Designing a nanobody against an Opitutaceae plasmid stabilization protein

How can a binder cover a surface where charged and oily side chains lie side by side? Burying a hydrophobic group releases ordered water, but burying a charge is costly unless a polar partner replaces the water it loses. That is the problem at this site, made mostly of β-strands, on a plasmid stabilization protein from unclassified Opitutaceae. The binder is a 124-residue nanobody (VHH) with three binding loops, CDR1 to CDR3. All structures and binding effects described here are computed, and none is measured.

Target sequence: MPPGYDFSLSSKAIRSLLGASTRWRRMTMDAIEQLAGNPFAEADLKESSSEGRTYPVVVRENIIITYWVDHGARIVHVMLIEFVKD

Starting nanobody: QVQLQESGGGLVQAGGSLRLSCATSTHISSLYAVAWFRQAPGKEREFVAVLRIELGLTDYANSVKNRFTISRDNAKNTVYLQMNSLKPEDTAVYYCAAVKKVSIVYRVEDYDNWGQGTQVTVSS

Predicted structure:
């Protein structure tokens, strides 16, 4: 069994990556791989939907990643990738 | 610029409830986040609750979790803060804040649109 999880990207997350600079795209992919490699790590924030599902949020520099962990499937599902612009 | 107007504040006994309203001058769907902050006398403005618009996600300060609920009514361009089980330490001026750009939603300095505030006073 591999020690980490796989990951998936929503359509919106993919569009964010495709619109990002090469530097931001590389940094974002590194962050996603770290999340998938350590799916039990503490997130920076936890937000909730109206149905009560919790979405961990990590902030890396100006990159905000909103995701959830499917422990049954062993997949980290990346829902949003957002960039804080100065 | 987004204009924000709070209403619904007042005096209430401990254990009571209030609902604050924040009317916005624009469609809520055009915003990144709408948040409530509060400021007690002599204290800094502190985060209370946020609604992140994209996925309809919410978060709360630990001190109000499970007592306060943020919600929205898109037809009225209004965001609400339902405050239950109120305590004297909830006494403060409550501010609605909004931002259009991607932001770190609990930081006061990330919000560029603010209401005038509404006073909430909880008596023991």
């Amino acid at each position: 069994m591999p020690p980490g999880y796989d990951f998936s990207l929503s359509s919106k997350a993919i569009r964010s990556l495709l619109g990002a600079s090469t530097r931001w795209r590389r940094m974002t992919m590194d962050a996603i791989e770290q999340l998938a490699g350590n799916p039990f790590a503490e997130a920076d924030l936890k937000e909730s939907s109206s149905e009560g599902r919790t979405y961990p949020v990590v902030v890396r520099e100006n990159i905000i990643i909103t995701y959830w962990v499917d422990h049954g499937a062993r997949i980290v599902h990346v829902m949003l990738i957002e960039f804080v612009k100065d | 610029q987004v204009q924000l107007q709070e209403s619904g504040g007042g005096l209430v006994q401990a254990g009571g409830s209030l609902r604050l309203s924040c009317a916005t001058s624009t469609h809520i769907s055009s915003l990144y986040a709408v948040a409530w902050f509060r400021q007690a006398p002599g204290k800094e403005r502190e985060f209370v609750a946020v609604l992140r618009i994209e996925l309809g996600l919410t978060d709360y300060a630990n001190s109000v979790k499970n007592r306060f609920t943020i919600s929205r009514d898109n037809a009225k361009n209004t965001v609400y803060l339902q405050m239950n089980s109120l305590k004297p330490e909830d006494t403060a001026v409550y501010y609605c804040a909004a931002v259009k750009k991607v932001s770190i939603v609990y930081r006061v300095e990330d919000y560029d649109n603010w209401g005038q505030g509404t006073q909430v006073t909880v008596s023991s």

Residues are numbered sequentially along each chain, without an antibody numbering scheme. Mutations are always in the nanobody, and the target's residues are marked as such. Each variant is built on, and compared with, the best design so far, called the current lead.

1. What happens when CDR2 takes E54W and T58K together? E54 forms a salt bridge with target K12 and lies against target L80, while T58 hydrogen-bonds to the backbone of target S48. Predicted affinity falls, and the starting design remains the current lead. The variant has no reliable modelled pose, so its contacts cannot be read. Either larger side chain might disturb the loop, but the two effects cannot be separated.

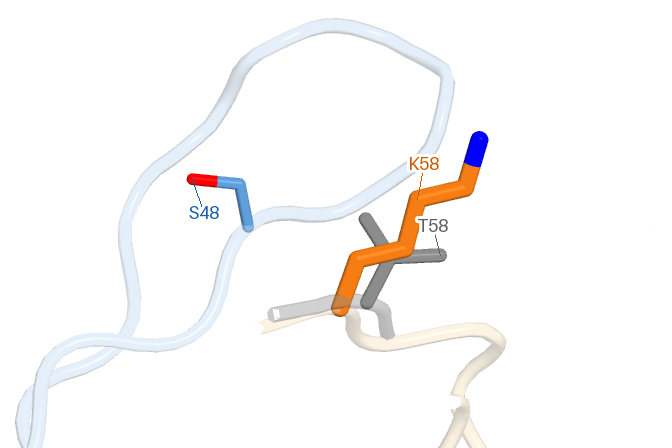
T58K beside target S48, with the old side chain gray, the new one orange and target residues blue. The close-ups each come from a single predicted structure, whose polar contacts are dashed; the discussion ignores those that don't recur across predictions.

2. Can V99T matter, given that this CDR3 valine makes no lasting contact with the target? It brings a large predicted gain, and the variant becomes the current lead. T99 also stays off the target. Elsewhere, Y106 gains a hydrogen bond to target E47, while R52 loses its hydrogen bond to target T66 and its salt bridge with target E82. This exchange hardly explains so large a gain; the new hydroxyl may act indirectly, through the shape of CDR3.

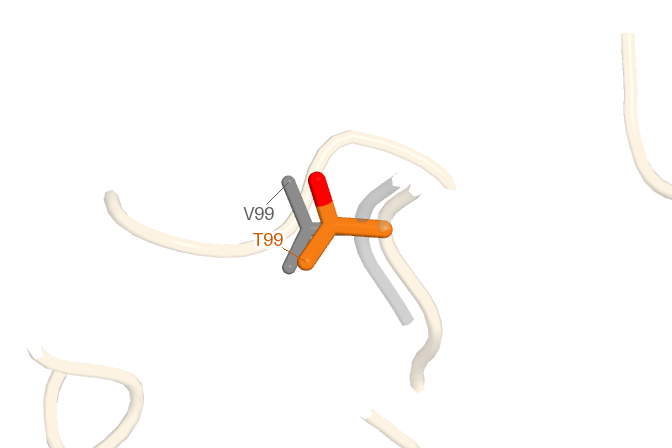
V99T, with no target residue close enough to be drawn.

3. How does the pair L31F and Y106K fare? L31 in CDR1 has no regular target partner, whereas Y106 in CDR3 rests on target L45 and hydrogen-bonds to target E47. The variant scores far below the current lead. F31 finds no partner either, and K106 only grazes L45 and forms no bridge to E47, although R52 regains its bridge to target E82. Losing the tyrosine's contacts is a plausible cause, but an indirect effect of F31 cannot be excluded.

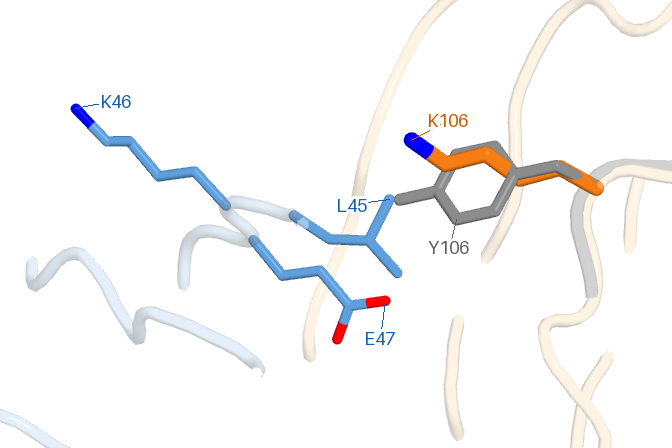
Y106K near target L45, K46 and E47.

4. What does L55V do, shortening by one carbon the CDR2 side chain that meets target L80? Predicted affinity drops sharply, and the model no longer settles on a pose. The loss belongs to this one mutation. Valine is still hydrophobic, but it branches closer to the backbone and probably cannot reach L80 as leucine does.

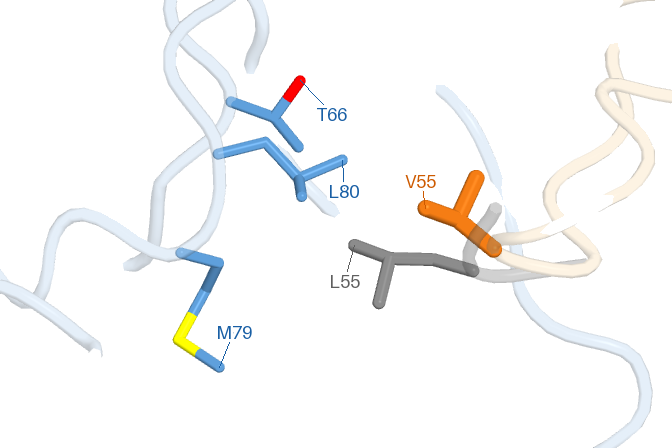
L55V among target T66, M79 and L80.

5. What follows from placing two threonines in CDR3, through V102T and I104T? V102 lies against target E82, F83 and V84, and I104 brushes target L45, V59 and I64. The result is a predicted loss. T102 keeps the same three neighbours and T104 sits against V59, so the interface is largely preserved. The likely cost is bringing hydroxyl groups onto a mostly oily surface without new hydrogen bonds to the target.

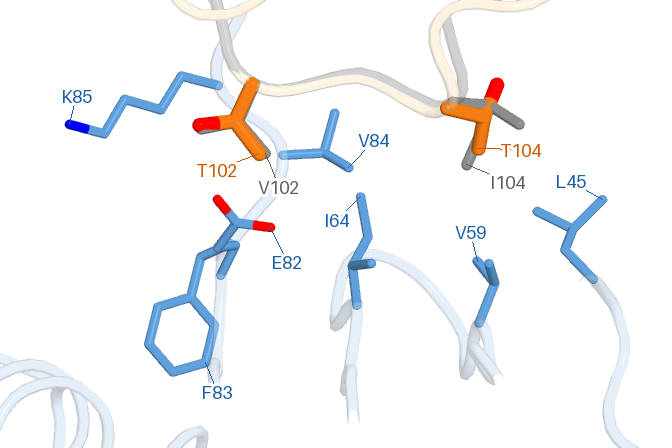
V102T and I104T with target L45, V59, I64 and E82 through K85.

6. What is the effect of R52K with I104W? R52 in CDR2 forms a salt bridge with target E47, and I104 lightly touches the hydrophobic patch around target V59. This variant scores below the current lead. K52 keeps the bridge, and W104 spreads over target V59, N62, I64 and V84. L55 also reaches target Y55, and G56 makes a backbone hydrogen bond with target S50. However, Y106 loses both target L45 and E47, suggesting that the new contacts come with an unfavorable shift in the fit.

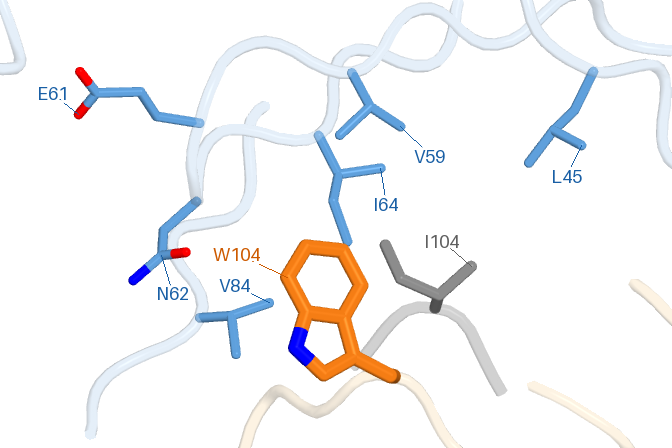
I104W with target L45, V59, E61, N62, I64 and V84.

7. How does the design respond to Y32A? In CDR1, Y32 both leans against target E82 and hydrogen-bonds to it. The predicted loss is large, and no dependable pose remains. Alanine removes the ring and the hydroxyl at once, so the tyrosine appears to be an anchor, though this variant cannot say which part matters more.

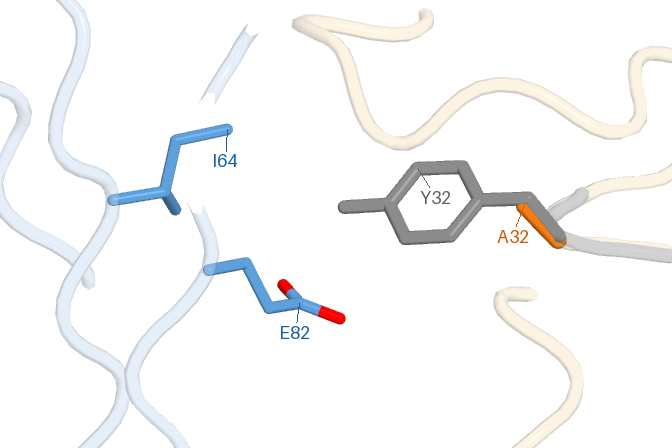
Y32A laid onto the earlier design's pose, near target I64 and E82.

8. What if V102T is paired with I104A? Again the original residues meet target E82, F83 and V84 and skim target L45, V59 and I64, respectively. Predicted affinity falls steeply, and the placement of the nanobody becomes uncertain. The two-threonine variant differs only at position 104 and loses less, which suggests that some bulk there helps seat the loop, even when its contacts look light.

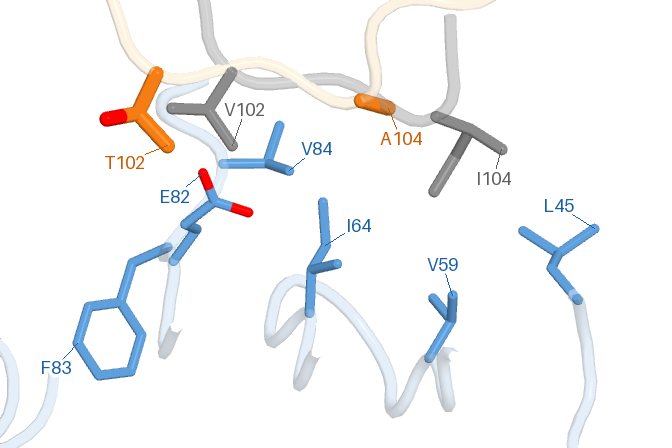
V102T and I104A with target L45, V59, I64, E82, F83 and V84.

9. What does E54I do on its own? The glutamate touches target K12 and L80 and pairs its charge with K12. Predicted affinity is essentially unchanged, and the current lead keeps E54. I54 gives up the salt bridge but still touches both residues. Perhaps the bridge is worth little in competition with water, or hydrophobic contact with L80 and the lysine's carbon chain makes up for it.

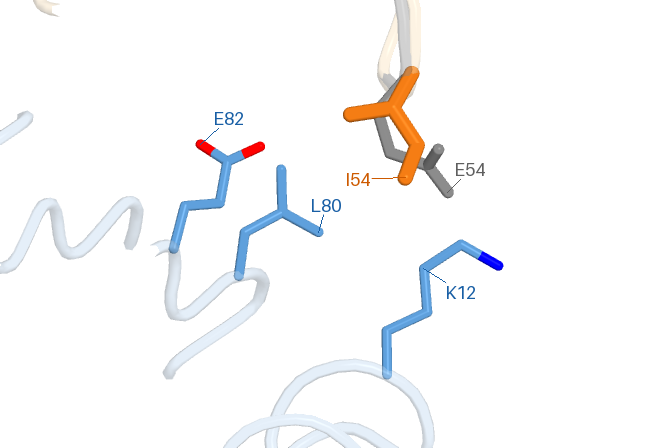
E54I beside target K12, L80 and E82.

10. How do two charge changes, D59K and S103D, play out? D59 in CDR2 is in marginal contact with target K46 and E47, as is S103 in CDR3 with target I64 and V84. The variant scores well below the current lead, by a large margin. K59 grazes only K46, D103 keeps the serine's faint contacts, and R52 regains its bridge to target E82. The contacts change little, but a lysine beside a lysine and a carboxylate beside oily groups could each be costly.

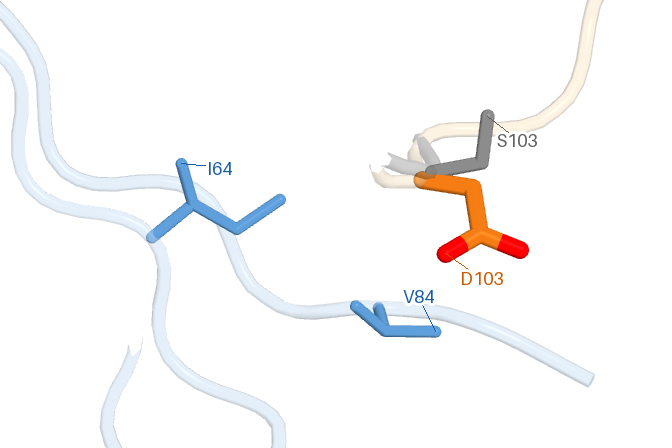
S103D next to target I64 and V84.

11. Where do Y32H and I104R take the design? Y32 supplies a ring and a hydrogen bond to target E82, and I104 skims target L45, V59 and I64. They give a large predicted loss. H32 hardly reaches E82, and R104 hydrogen-bonds to the backbone of target E61. R52 gains links to target T66 and E82, but these do not rescue the variant. A weakened anchor at 32, a charge near the oily patch, or both may be responsible.

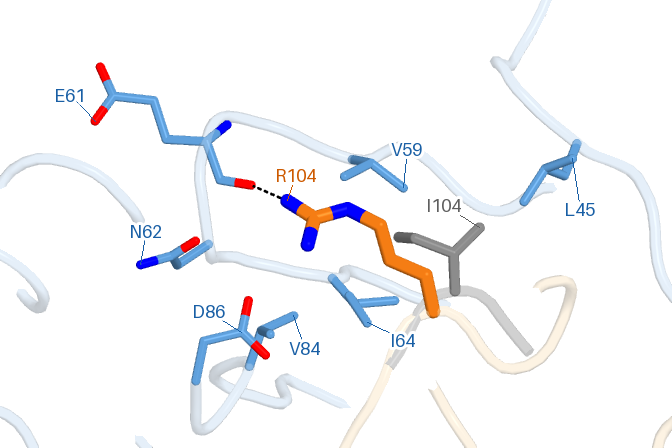
I104R with target L45, V59, E61, N62, I64, V84 and D86.

12. What comes of combining V34M, I53M, S103G and R107K? Of these residues, spread over all three loops, only S103 touches the target, and only lightly, at I64 and V84. Predicted affinity rises, and all four mutations pass into the current lead. G103 keeps the faint contacts, and the other three remain off the target. R52 now lies against target E47, bridges both E47 and target E82, and hydrogen-bonds to target T66, while V102 loses target F83. The loops may be better arranged around R52, but no single mutation can be credited.

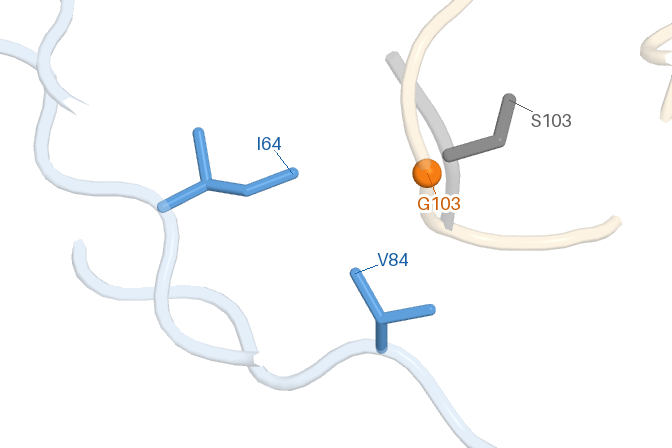
S103G next to target I64 and V84.

13. How do G103E and Y106F compare with the residues they replace? G103 sits just within reach of target I64 and V84, and Y106 contacts target L45 and hydrogen-bonds to target E47. Predicted affinity falls a long way, with no trustworthy pose. Phenylalanine lacks the hydroxyl for that bond, and glutamate, like the earlier aspartate, would bring a charge to hydrophobic neighbours. Either could account for the result.

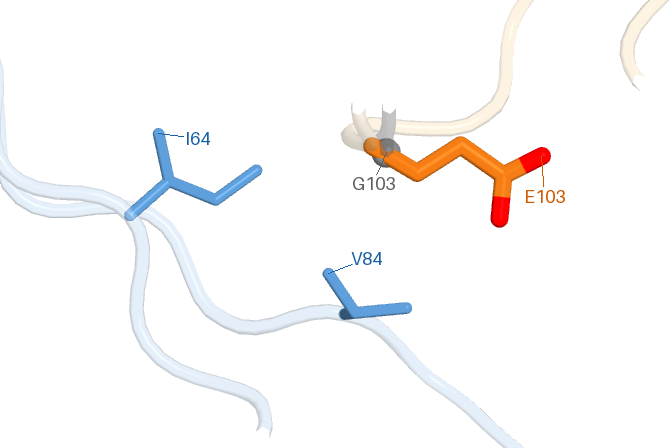
G103E laid onto the earlier design's pose, near target I64 and V84.

14. What happens with L57Y, G103M, I104Y and Y106M together? L57 in CDR2 nestles against target E47, S49 and Y55. In CDR3, G103 and I104 skim target V59, I64 and V84 between them, and Y106 meets target L45 and E47. The variant scores far below the current lead and cannot be placed with confidence. Three positions grow and a fourth loses its hydrogen-bonding group, so crowding is plausible, but the cause is unresolved.

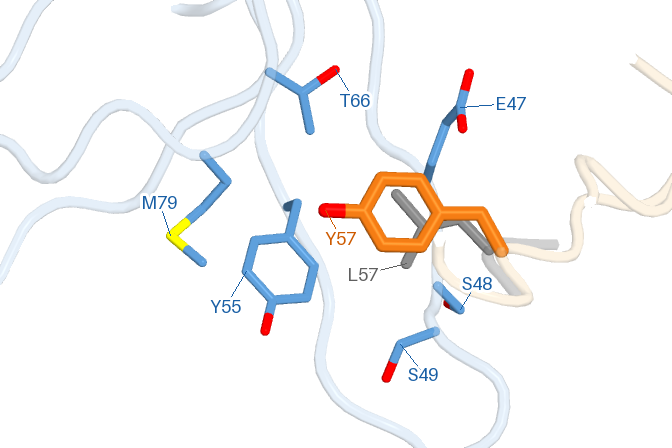
L57Y with target E47, S48, S49, Y55, T66 and M79.

15. What do R52L and T58D do to CDR2? R52 links target E47, T66 and E82, and T58 bonds to the backbone of target S48. A large predicted loss follows, and the pose is no longer well defined. Leucine can make none of the arginine's polar bonds, and aspartate adds negative charge near an acidic part of the target. Both probably work against the fit, in unknown shares.

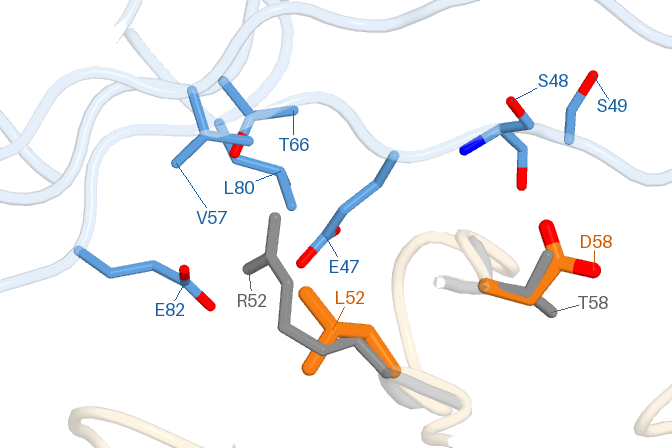
R52L and T58D laid onto the earlier design's pose, with target E47, S48, S49, V57, T66, L80 and E82.

16. What about T58S with Y106R? T58 hydrogen-bonds to the backbone of target S48, including through its own backbone, and Y106 touches target L45 and bonds to target E47. This pair scores above the current lead and replaces it. S58 preserves the bonds to S48, and R106 forms a salt bridge with E47. The L45 contact passes to I104, and V102 regains target F83. The new bridge and closer CDR3 packing are likely contributors, though the serine's share is unknown. Lysine at 106, in a different background, made no such bridge, so arginine's reach and shape may matter as well as its charge.

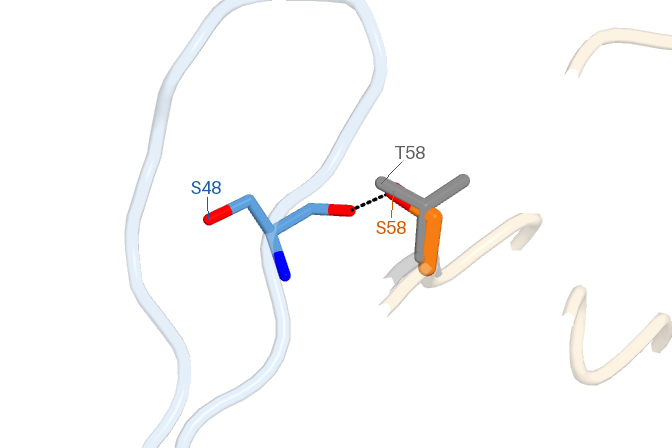
T58S beside target S48.

17. How does L55F change the leucine's contact with target L80? Predicted affinity falls, and the current lead keeps L55. F55 touches target M79 as well as L80, so the contacts alone do not explain the loss. Since the smaller valine also loses, the position seems to favor leucine's particular size and shape.

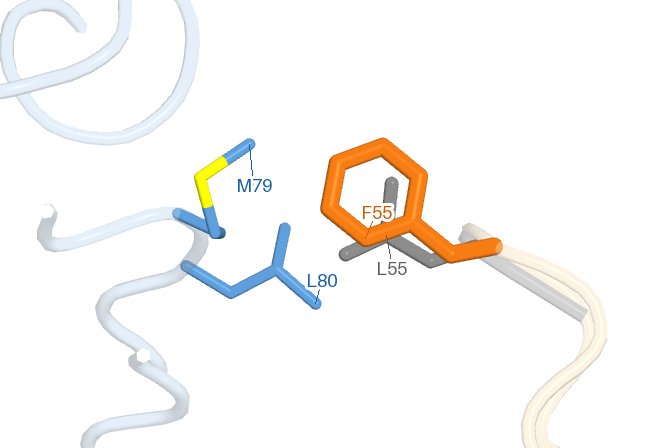
L55F beside target M79 and L80.

18. What does R106H do in place of the arginine that bridges to target E47? It gives a predicted loss, so R106 stays. H106 rests on target L45 and makes no salt bridge. I104 loses its packing with target L45 and V59, and V102 loses target F83. Histidine is shorter and usually uncharged, and this single change suggests that arginine both pairs with E47 and helps seat the rest of CDR3.

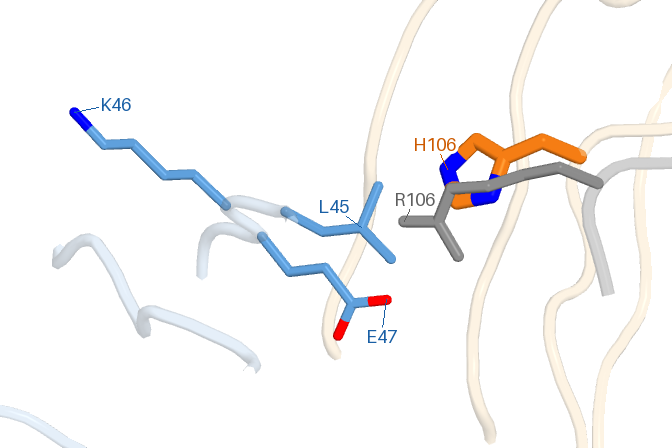
R106H near target L45, K46 and E47.

19. What results from two tyrosines, R52Y and V102Y? R52 ties together target E47, T66 and E82, and V102 fits against target E82, F83 and V84. The variant scores far below the current lead, and the model offers no firm pose. Tyrosine cannot replace the salt bridges at 52 and may be too large at 102, but neither effect is isolated.

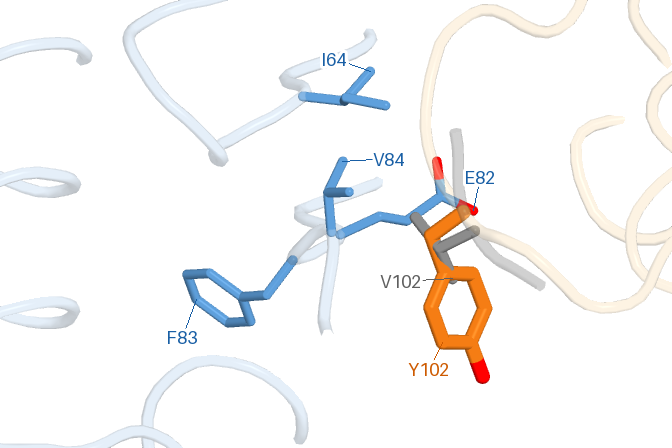
V102Y laid onto the earlier design's pose, near target I64, E82, F83 and V84.

The best design overall is variant 16, which carries V34M, I53M, T58S, V99T, S103G, Y106R and R107K. Its predicted affinity is far above that of the starting nanobody, and its interface is modelled with confidence.

Final nanobody: QVQLQESGGGLVQAGGSLRLSCATSTHISSLYAMAWFRQAPGKEREFVAVLRMELGLSDYANSVKNRFTISRDNAKNTVYLQMNSLKPEDTAVYYCAATKKVGIVRKVEDYDNWGQGTQVTVSS

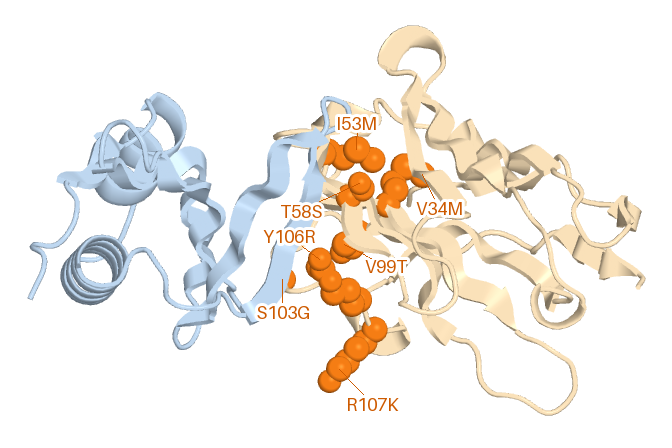
The final complex, with the target pale blue, the nanobody pale orange and side chains that differ from the start shown as orange spheres.

What, then, does this target want? The predictions favor polar partners for its two central glutamates. On the nanobody, that means arginine at 52 to span target E47, T66 and E82, arginine at 106 to pair with E47, and tyrosine at 32 to hold E82. A small hydroxyl-bearing residue at 58 suits the pairing with the backbone of target S48.

Around this polar core, the predictions favor medium-sized aliphatic side chains: L55 against target L80, L57 by target E47, S49 and Y55, V102 along target E82 to V84, and I104 over target L45 and V59. Position 54 accepts glutamate or isoleucine, and 103 does best when small and uncharged. Threonine at 99 is worth keeping although it stays off the target.

The clearest things to avoid, each predicted to lose as a single mutation, are alanine at 32, valine or phenylalanine at 55, and histidine at 106. Combined mutations argue less directly against removing the charge at 52, placing acids at 103, or putting polar or bulky groups at 102 and 104. On this surface, extra contacts alone do not ensure a predicted gain.